# Side-chain swaps in an antibody Fv directed at a DUF7683 domain

An arginine, set just after a glycine and a serine in a loop, is the most distinctive residue of the site examined here. It belongs to a DUF7683 domain-containing protein from the Rhizobium/Agrobacterium group, the target of an antibody Fv.

Target sequence: MQKVERYIASFEKTGSRLLIKKVRIPGDDLEYLKTIFAVKDDDPCMYDYYDLTEDLAEKLIERYGFEFSFSEFDYALGAEAV

Starting design: VH: QVQLQQPGTDLVKPGASVKLSCKASGYTFTYHWMHWVKQRPGQGLEWIGNIRPRDGSTNQNEKFKNKATLTVDKSSSTAYMHLSSLTSEDSAVYYCAIDDFDGIYWGQGTTLTVSS VL: DIVMTQSQKFMSTSVGDRVSVTCKASQNIKDKLAWYQQKPGQSPKALIYSASTRASGVPDRFTGSGSGTDFTLTISDVQSEDLTEYFCEQGDSDPLTFGGGTKLEIK

Structure prediction before any mutation:
Amino acid sequence: MQKVERYIASFEKTGSRLLIKKVRIPGDDLEYLKTIFAVKDDDPCMYDYYDLTEDLAEKLIERYGFEFSFSEFDYALGAEAV
Amino acid sequence: QVQLQQPGTDLVKPGASVKLSCKASGYTFTYHWMHWVKQRPGQGLEWIGNIRPRDGSTNQNEKFKNKATLTVDKSSSTAYMHLSSLTSEDSAVYYCAIDDFDGIYWGQGTTLTVSS
Amino acid sequence: DIVMTQSQKFMSTSVGDRVSVTCKASQNIKDKLAWYQQKPGQSPKALIYSASTRASGVPDRFTGSGSGTDFTLTISDVQSEDLTEYFCEQGDSDPLTFGGGTKLEIK
């Protein structure tokens, strides 16, 4: 298993669709993330991108205190190797 | 570092089709929308459209909806633009580009010449 | 479509001068404006994005300002390599659109 940092990426919905922000998920929280995302069968370590829905965002707000504005941005969970 | 590799030139006949490529490296390919831009001498720059590699979603300038088709191959980290029914007005330099947090990155461009 | 207007097609300047290139949007684009430099035979090089943020590696003499509809690229202490073409782009809404360009020439 490769060490990774996980984050929520924010993308503008229109125009250039600029990636505007990455907010790091603290700690190694893979097991929690697996309880709320539909993990792909071939990606058990969640190295791929997973789109956020408003329902998932509510869970992330409760656990991490993130802020979301789905009217302005799209969001995804990502991972980068350390 | 972000790199977008495009073939330098292509020469085609009127009425034919061509498939231009843009090979990405130095970032996660599925991460950013990829934009395509046309530049003709004296006509400036025109946005053709963009594509999101993870699901193939596109947004396209209405001007090009019957001219250009955007696709990706995630396994090779390559974006493609198919241009159909070529005329001399399609002779141009075509760029791929991405917008990232720290800048805007462009390929070197493919010069397409449509000539009898 | 948002029309981006660069009213000066050509501007004459001298090495060491301060010059300002302007760009006007046909509607409010907030700060969603980029400035590019393009030398003959090369791809565009981003100078400024988000109206005033200098891209990595761009010299301090390039400064972007403005918001809404009126934007300015200012080049202080013009160098000989700066005598080339500049254009703006709005990144606020589809279709993304570009200004017609402004060429800086030696006086």

Numbering runs sequentially along each chain, and antibody residues are labelled VH or VL. Initially, target Arg17 lies against VH Trp33, the preceding loop residues meet both antibody chains, and VL Lys32 pairs with target Glu12. All structures and binding outcomes here are predicted, and none is measured. Each step compares one swap with the current lead, the best design so far.

## 1. VH p.His32Asn

VH His32, in CDR-H1, rests against target Leu19. Compared with the starting design, the asparagine variant shows essentially no change in predicted affinity and is not kept. The new residue cannot be placed reliably, so the structure offers no explanation.

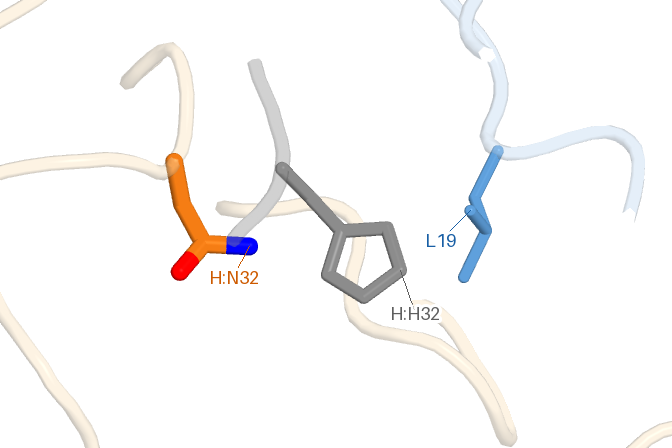
VH p.His32Asn near target Leu19, with the old side chain gray, the new one orange and the target residue blue. The close-ups each come from a single predicted structure, whose polar contacts are dashed; only those that persist from model to model count as bonds in the text.

## 2. VL p.Ser93Ile

VL Ser93, in CDR-L3, only grazes target Gly15. By the model's reckoning, the isoleucine variant binds about as well as the current lead, which stands. Isoleucine is equally peripheral, which probably explains the tolerance, although contacts appear elsewhere, including VH Phe101 against target Lys21.

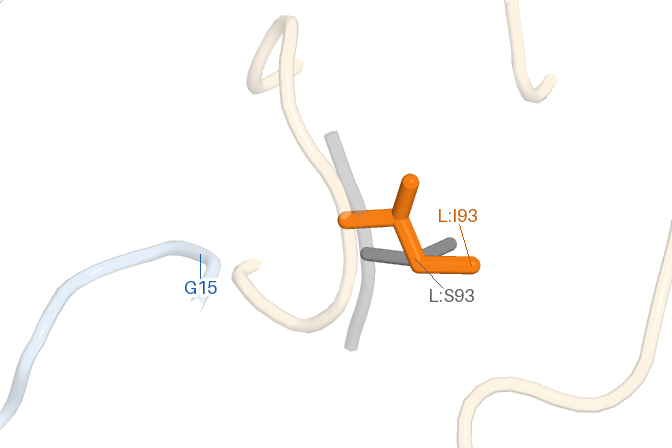
VL p.Ser93Ile beside target Gly15.

## 3. VL p.Asp94Glu

VL Asp94, in CDR-L3, forms a salt bridge with target Arg17. With glutamate, the modelled complex seems just as tightly bound, and the swap is set aside. The bridge survives while VH Asn59 loses its hydrogen bond to that arginine, suggesting that a longer acid fits with some local adjustment.

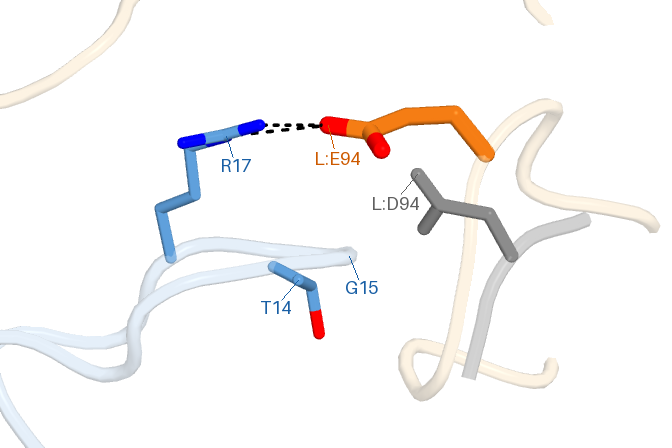
VL p.Asp94Glu with target Thr14, Gly15 and Arg17.

## 4. VH p.Asn59Thr

VH Asn59, in CDR-H2, lies against target Arg17 and hydrogen-bonds to it. Computed affinity is flat with threonine, so asparagine stays. Threonine gives up the packing but keeps the hydrogen bond, and either small polar residue apparently serves.

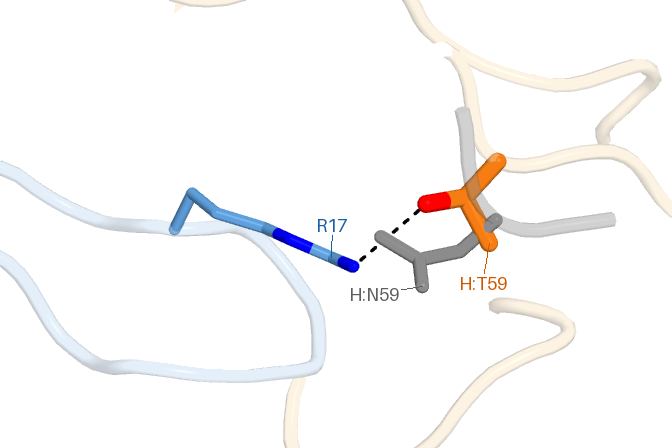
VH p.Asn59Thr beside target Arg17.

## 5. VH p.Tyr31Arg

VH Tyr31, in CDR-H1, sits against target Tyr7 and Tyr49. With arginine, predicted binding improves, and the variant becomes the current lead.

Arginine retains contact with target Tyr49 and adds a salt bridge to target Glu80. Nearby, VH Thr28 meets target Tyr49 and VH Thr30 hydrogen-bonds to target Asp48. These gains plausibly outweigh having a positive charge close to target Lys22.

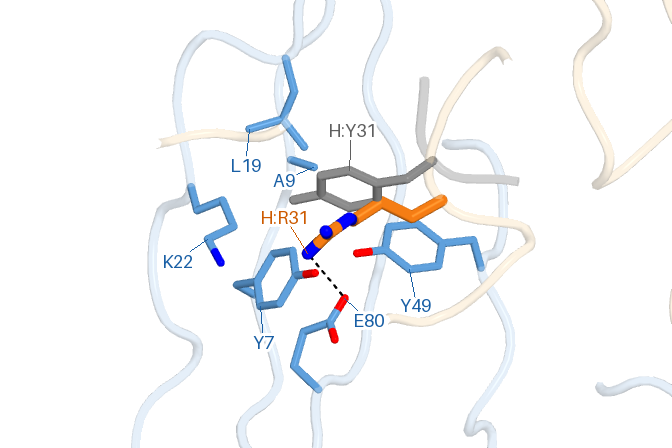
VH p.Tyr31Arg among target Tyr7, Lys22, Tyr49 and Glu80.

## 6. VH p.Arg54Tyr

VH Arg54, in CDR-H2, leans on target Tyr49 and forms a salt bridge with target Asp51. The tyrosine variant is expected to associate far less readily than the current lead and is dropped. Its placement is uncertain, but a neutral ring cannot supply the charge pairing, a likely cause of the loss.

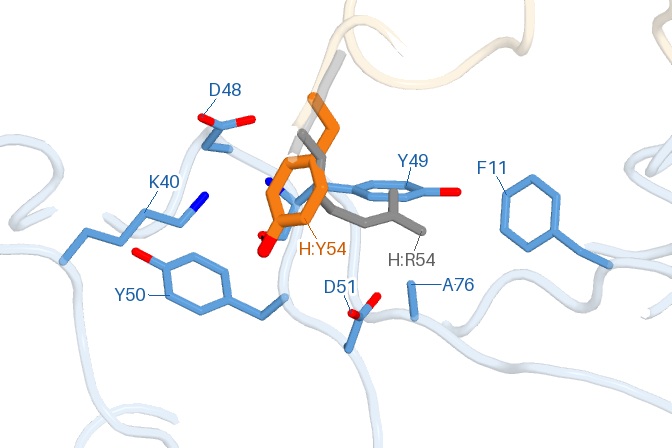
VH p.Arg54Tyr near target Asp48, Tyr49, Tyr50 and Asp51.

## 7. VL p.Asp92Asn

VL Asp92, in CDR-L3, hydrogen-bonds through its backbone to target Thr14. Relative to the current lead, the asparagine variant shows no appreciable change in predicted affinity and is not adopted. Asparagine merely brushes target Thr14 and Gly15, while VH His32 gains contacts with target Phe11 and Arg17. The negative charge appears dispensable here.

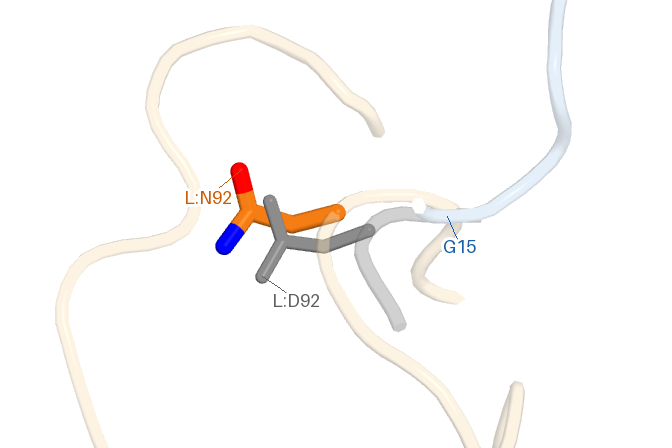
VL p.Asp92Asn beside target Gly15.

## 8. VL p.Tyr49Trp

VL Tyr49, a framework residue, makes glancing contact with target Leu18. The model rates the tryptophan variant about as good a binder as the current lead, which is retained. The larger ring finds no lasting contact, consistent with a position at the interface margin.

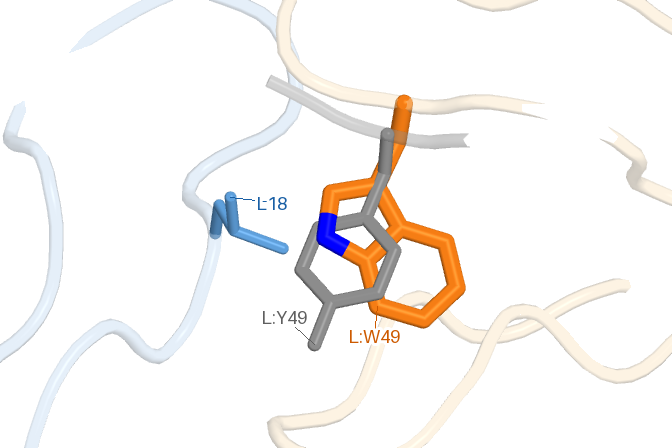
VL p.Tyr49Trp near target Leu18.

## 9. VL p.Asp94Leu

Leucine replaces VL Asp94, the salt-bridge partner of target Arg17. The modelled complex seems far more loosely bound, so aspartate remains. Leucine has no dependable predicted position, but the contrast with the tolerated glutamate suggests that negative charge matters more here than side-chain length.

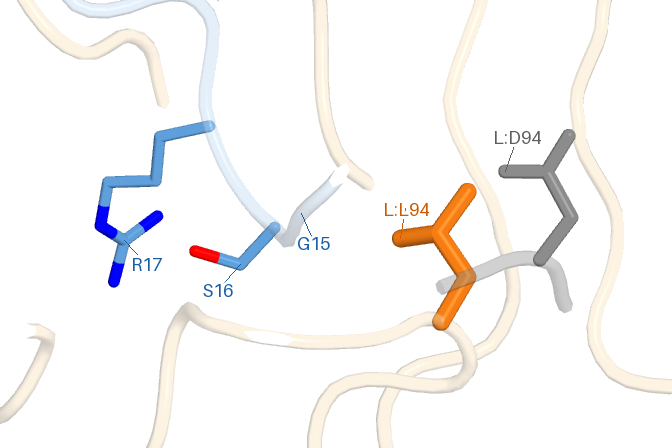
VL p.Asp94Leu with target Gly15, Ser16 and Arg17.

## 10. VH p.Asp99Gly

VH Asp99, in CDR-H3, presses against target Leu18. The computed verdict on glycine is improved binding, and the swap joins the current lead.

Glycine only skims target Leu18 and Leu19, while VH Arg31 gains a hydrogen bond to target Tyr7. Removing a carboxylate from beside a hydrophobic side chain may lower the cost of shedding water, or glycine may let the loop relax. The contacts do not settle which.

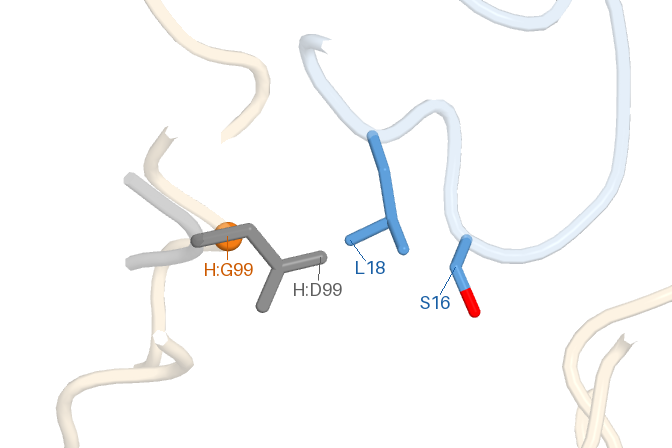
VH p.Asp99Gly with target Ser16 and Leu18.

## 11. VH p.His35Leu

VH His35, in CDR-H1, fits against target Ser16 and hydrogen-bonds to its backbone. The leucine variant is predicted to associate much less readily than the current lead and is rejected.

Leucine scarcely reaches the serine, and its side chain cannot hydrogen-bond, which probably underlies the loss. VH Thr28 and Thr30 also release target Tyr49 and Asp48, respectively, and new hydrogen bonds elsewhere apparently fail to compensate.

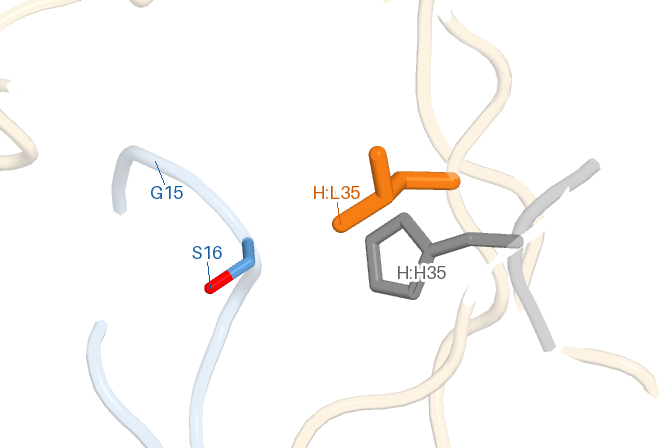
VH p.His35Leu beside target Gly15 and Ser16.

## 12. VH p.Arg31Asn

In the current lead, VH Arg31 hydrogen-bonds to target Tyr7, touches target Tyr49 and lies near target Lys22. By comparison, the binder carrying asparagine shows a loss of predicted affinity, so arginine stays.

Asparagine contacts and hydrogen-bonds to target Tyr49, but the bond to target Tyr7 is gone. Since arginine also outperforms tyrosine, its combination of reach and charge near target Glu80 may be what counts, although that salt bridge is not present in every model.

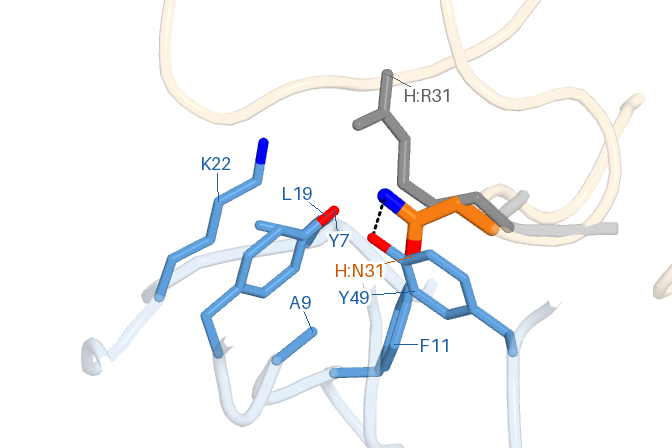
VH p.Arg31Asn among target Tyr7, Phe11, Lys22 and Tyr49.

## 13. VL p.Gly91Arg

VL Gly91, in CDR-L3, shares a backbone-to-backbone hydrogen bond with target Ser16. By the model's estimate, the arginine variant is a far weaker binder, and it is discarded.

Arginine keeps that bond and adds further contact with the serine, but VL Leu96 loses its own. The contacts alone do not explain so large a drop; bulk and charge may be costly in a confined space.

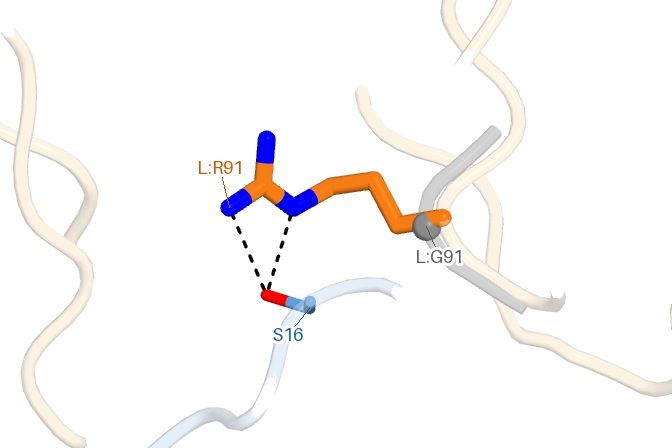
VL p.Gly91Arg beside target Ser16.

## 14. VH p.His35Gly

This swap removes the VH His35 side chain, which holds the backbone of target Ser16. With glycine, the predicted complex seems more loosely bound, and histidine is retained.

Glycine makes no persistent target contact, and VH Arg31 loses its bond to target Tyr7. Both replacements here forfeit histidine's hydrogen bond, the likely common cause. Leucine may fare worse because it also puts nonpolar bulk beside a polar backbone.

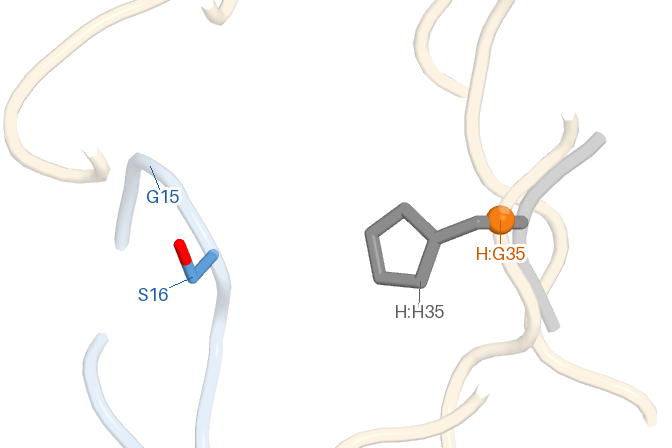
VH p.His35Gly near target Gly15 and Ser16.

## 15. VH p.Ile104Leu

VH Ile104, in CDR-H3, has no stable contact with the target. With leucine, computed binding improves greatly, and this variant becomes the current lead.

Leucine settles against target Ser16, presumably because moving the branch outward along the side chain gives a better fit. VH Thr28 also gains hydrogen bonds to target Glu80 and the backbone of target Ala79, while VH Thr30 and Arg31 lose theirs to target Asp48 and Tyr7. Part of the benefit may therefore come from a wider resettling of the interface.

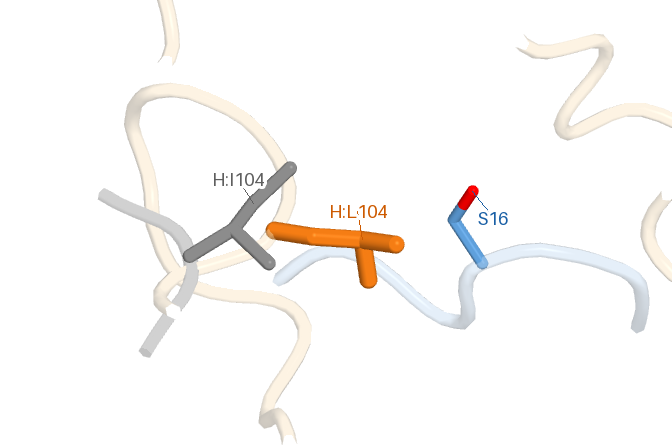
VH p.Ile104Leu beside target Ser16.

## 16. VL p.Glu89Tyr

VL Glu89, in CDR-L3, hydrogen-bonds to target Ser16. The tyrosine variant is expected to associate about as readily as the current lead and is not carried forward. Tyrosine also bonds to the serine, suggesting that a polar partner suffices without a charge.

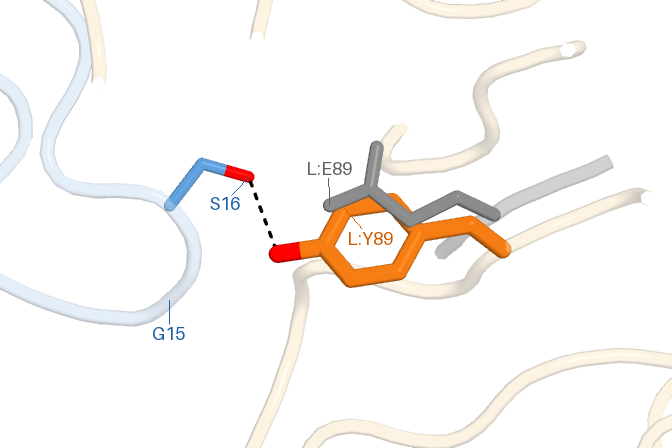
VL p.Glu89Tyr with target Gly15 and Ser16.

## The resulting design and the target's preferences

The best design comes from step 15 and combines VH p.Tyr31Arg, p.Asp99Gly and p.Ile104Leu with an unchanged VL. It is predicted to bind far better than the starting design, and its interface is modelled with confidence.

Final design: VH: QVQLQQPGTDLVKPGASVKLSCKASGYTFTRHWMHWVKQRPGQGLEWIGNIRPRDGSTNQNEKFKNKATLTVDKSSSTAYMHLSSLTSEDSAVYYCAIGDFDGLYWGQGTTLTVSS VL: DIVMTQSQKFMSTSVGDRVSVTCKASQNIKDKLAWYQQKPGQSPKALIYSASTRASGVPDRFTGSGSGTDFTLTISDVQSEDLTEYFCEQGDSDPLTFGGGTKLEIK

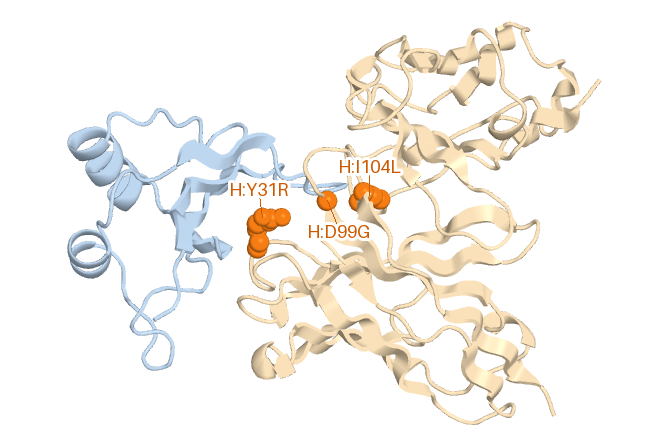
The final complex, with the target pale blue, the binder pale orange and the side chains that differ from the start as orange spheres.

The predictions favor a close fit around target Ser16. That means a hydrogen-bonding histidine at VH 35, glycine at VL 91, leucine at VH 104 and a polar partner, glutamate or tyrosine, at VL 89. They also favor complementary charges: an acid at VL 94 for target Arg17, arginine at VH 54 for target Asp51, and arginine at VH 31 beside target Tyr49 and Glu80.

At VH 99, glycine is preferred to aspartate. In the final model its backbone pairs with that of target Leu19, while the untested VH Phe101 lies along target Leu19 to Lys22. VH 32 and 59 and VL 49, 92 and 93 each tolerate the one alternative tried.

The predictions argue against replacing the salt-bridging residues with neutral ones, removing histidine's hydrogen bond to the target backbone, or introducing a bulky, charged side chain at VL 91, even when it adds contacts.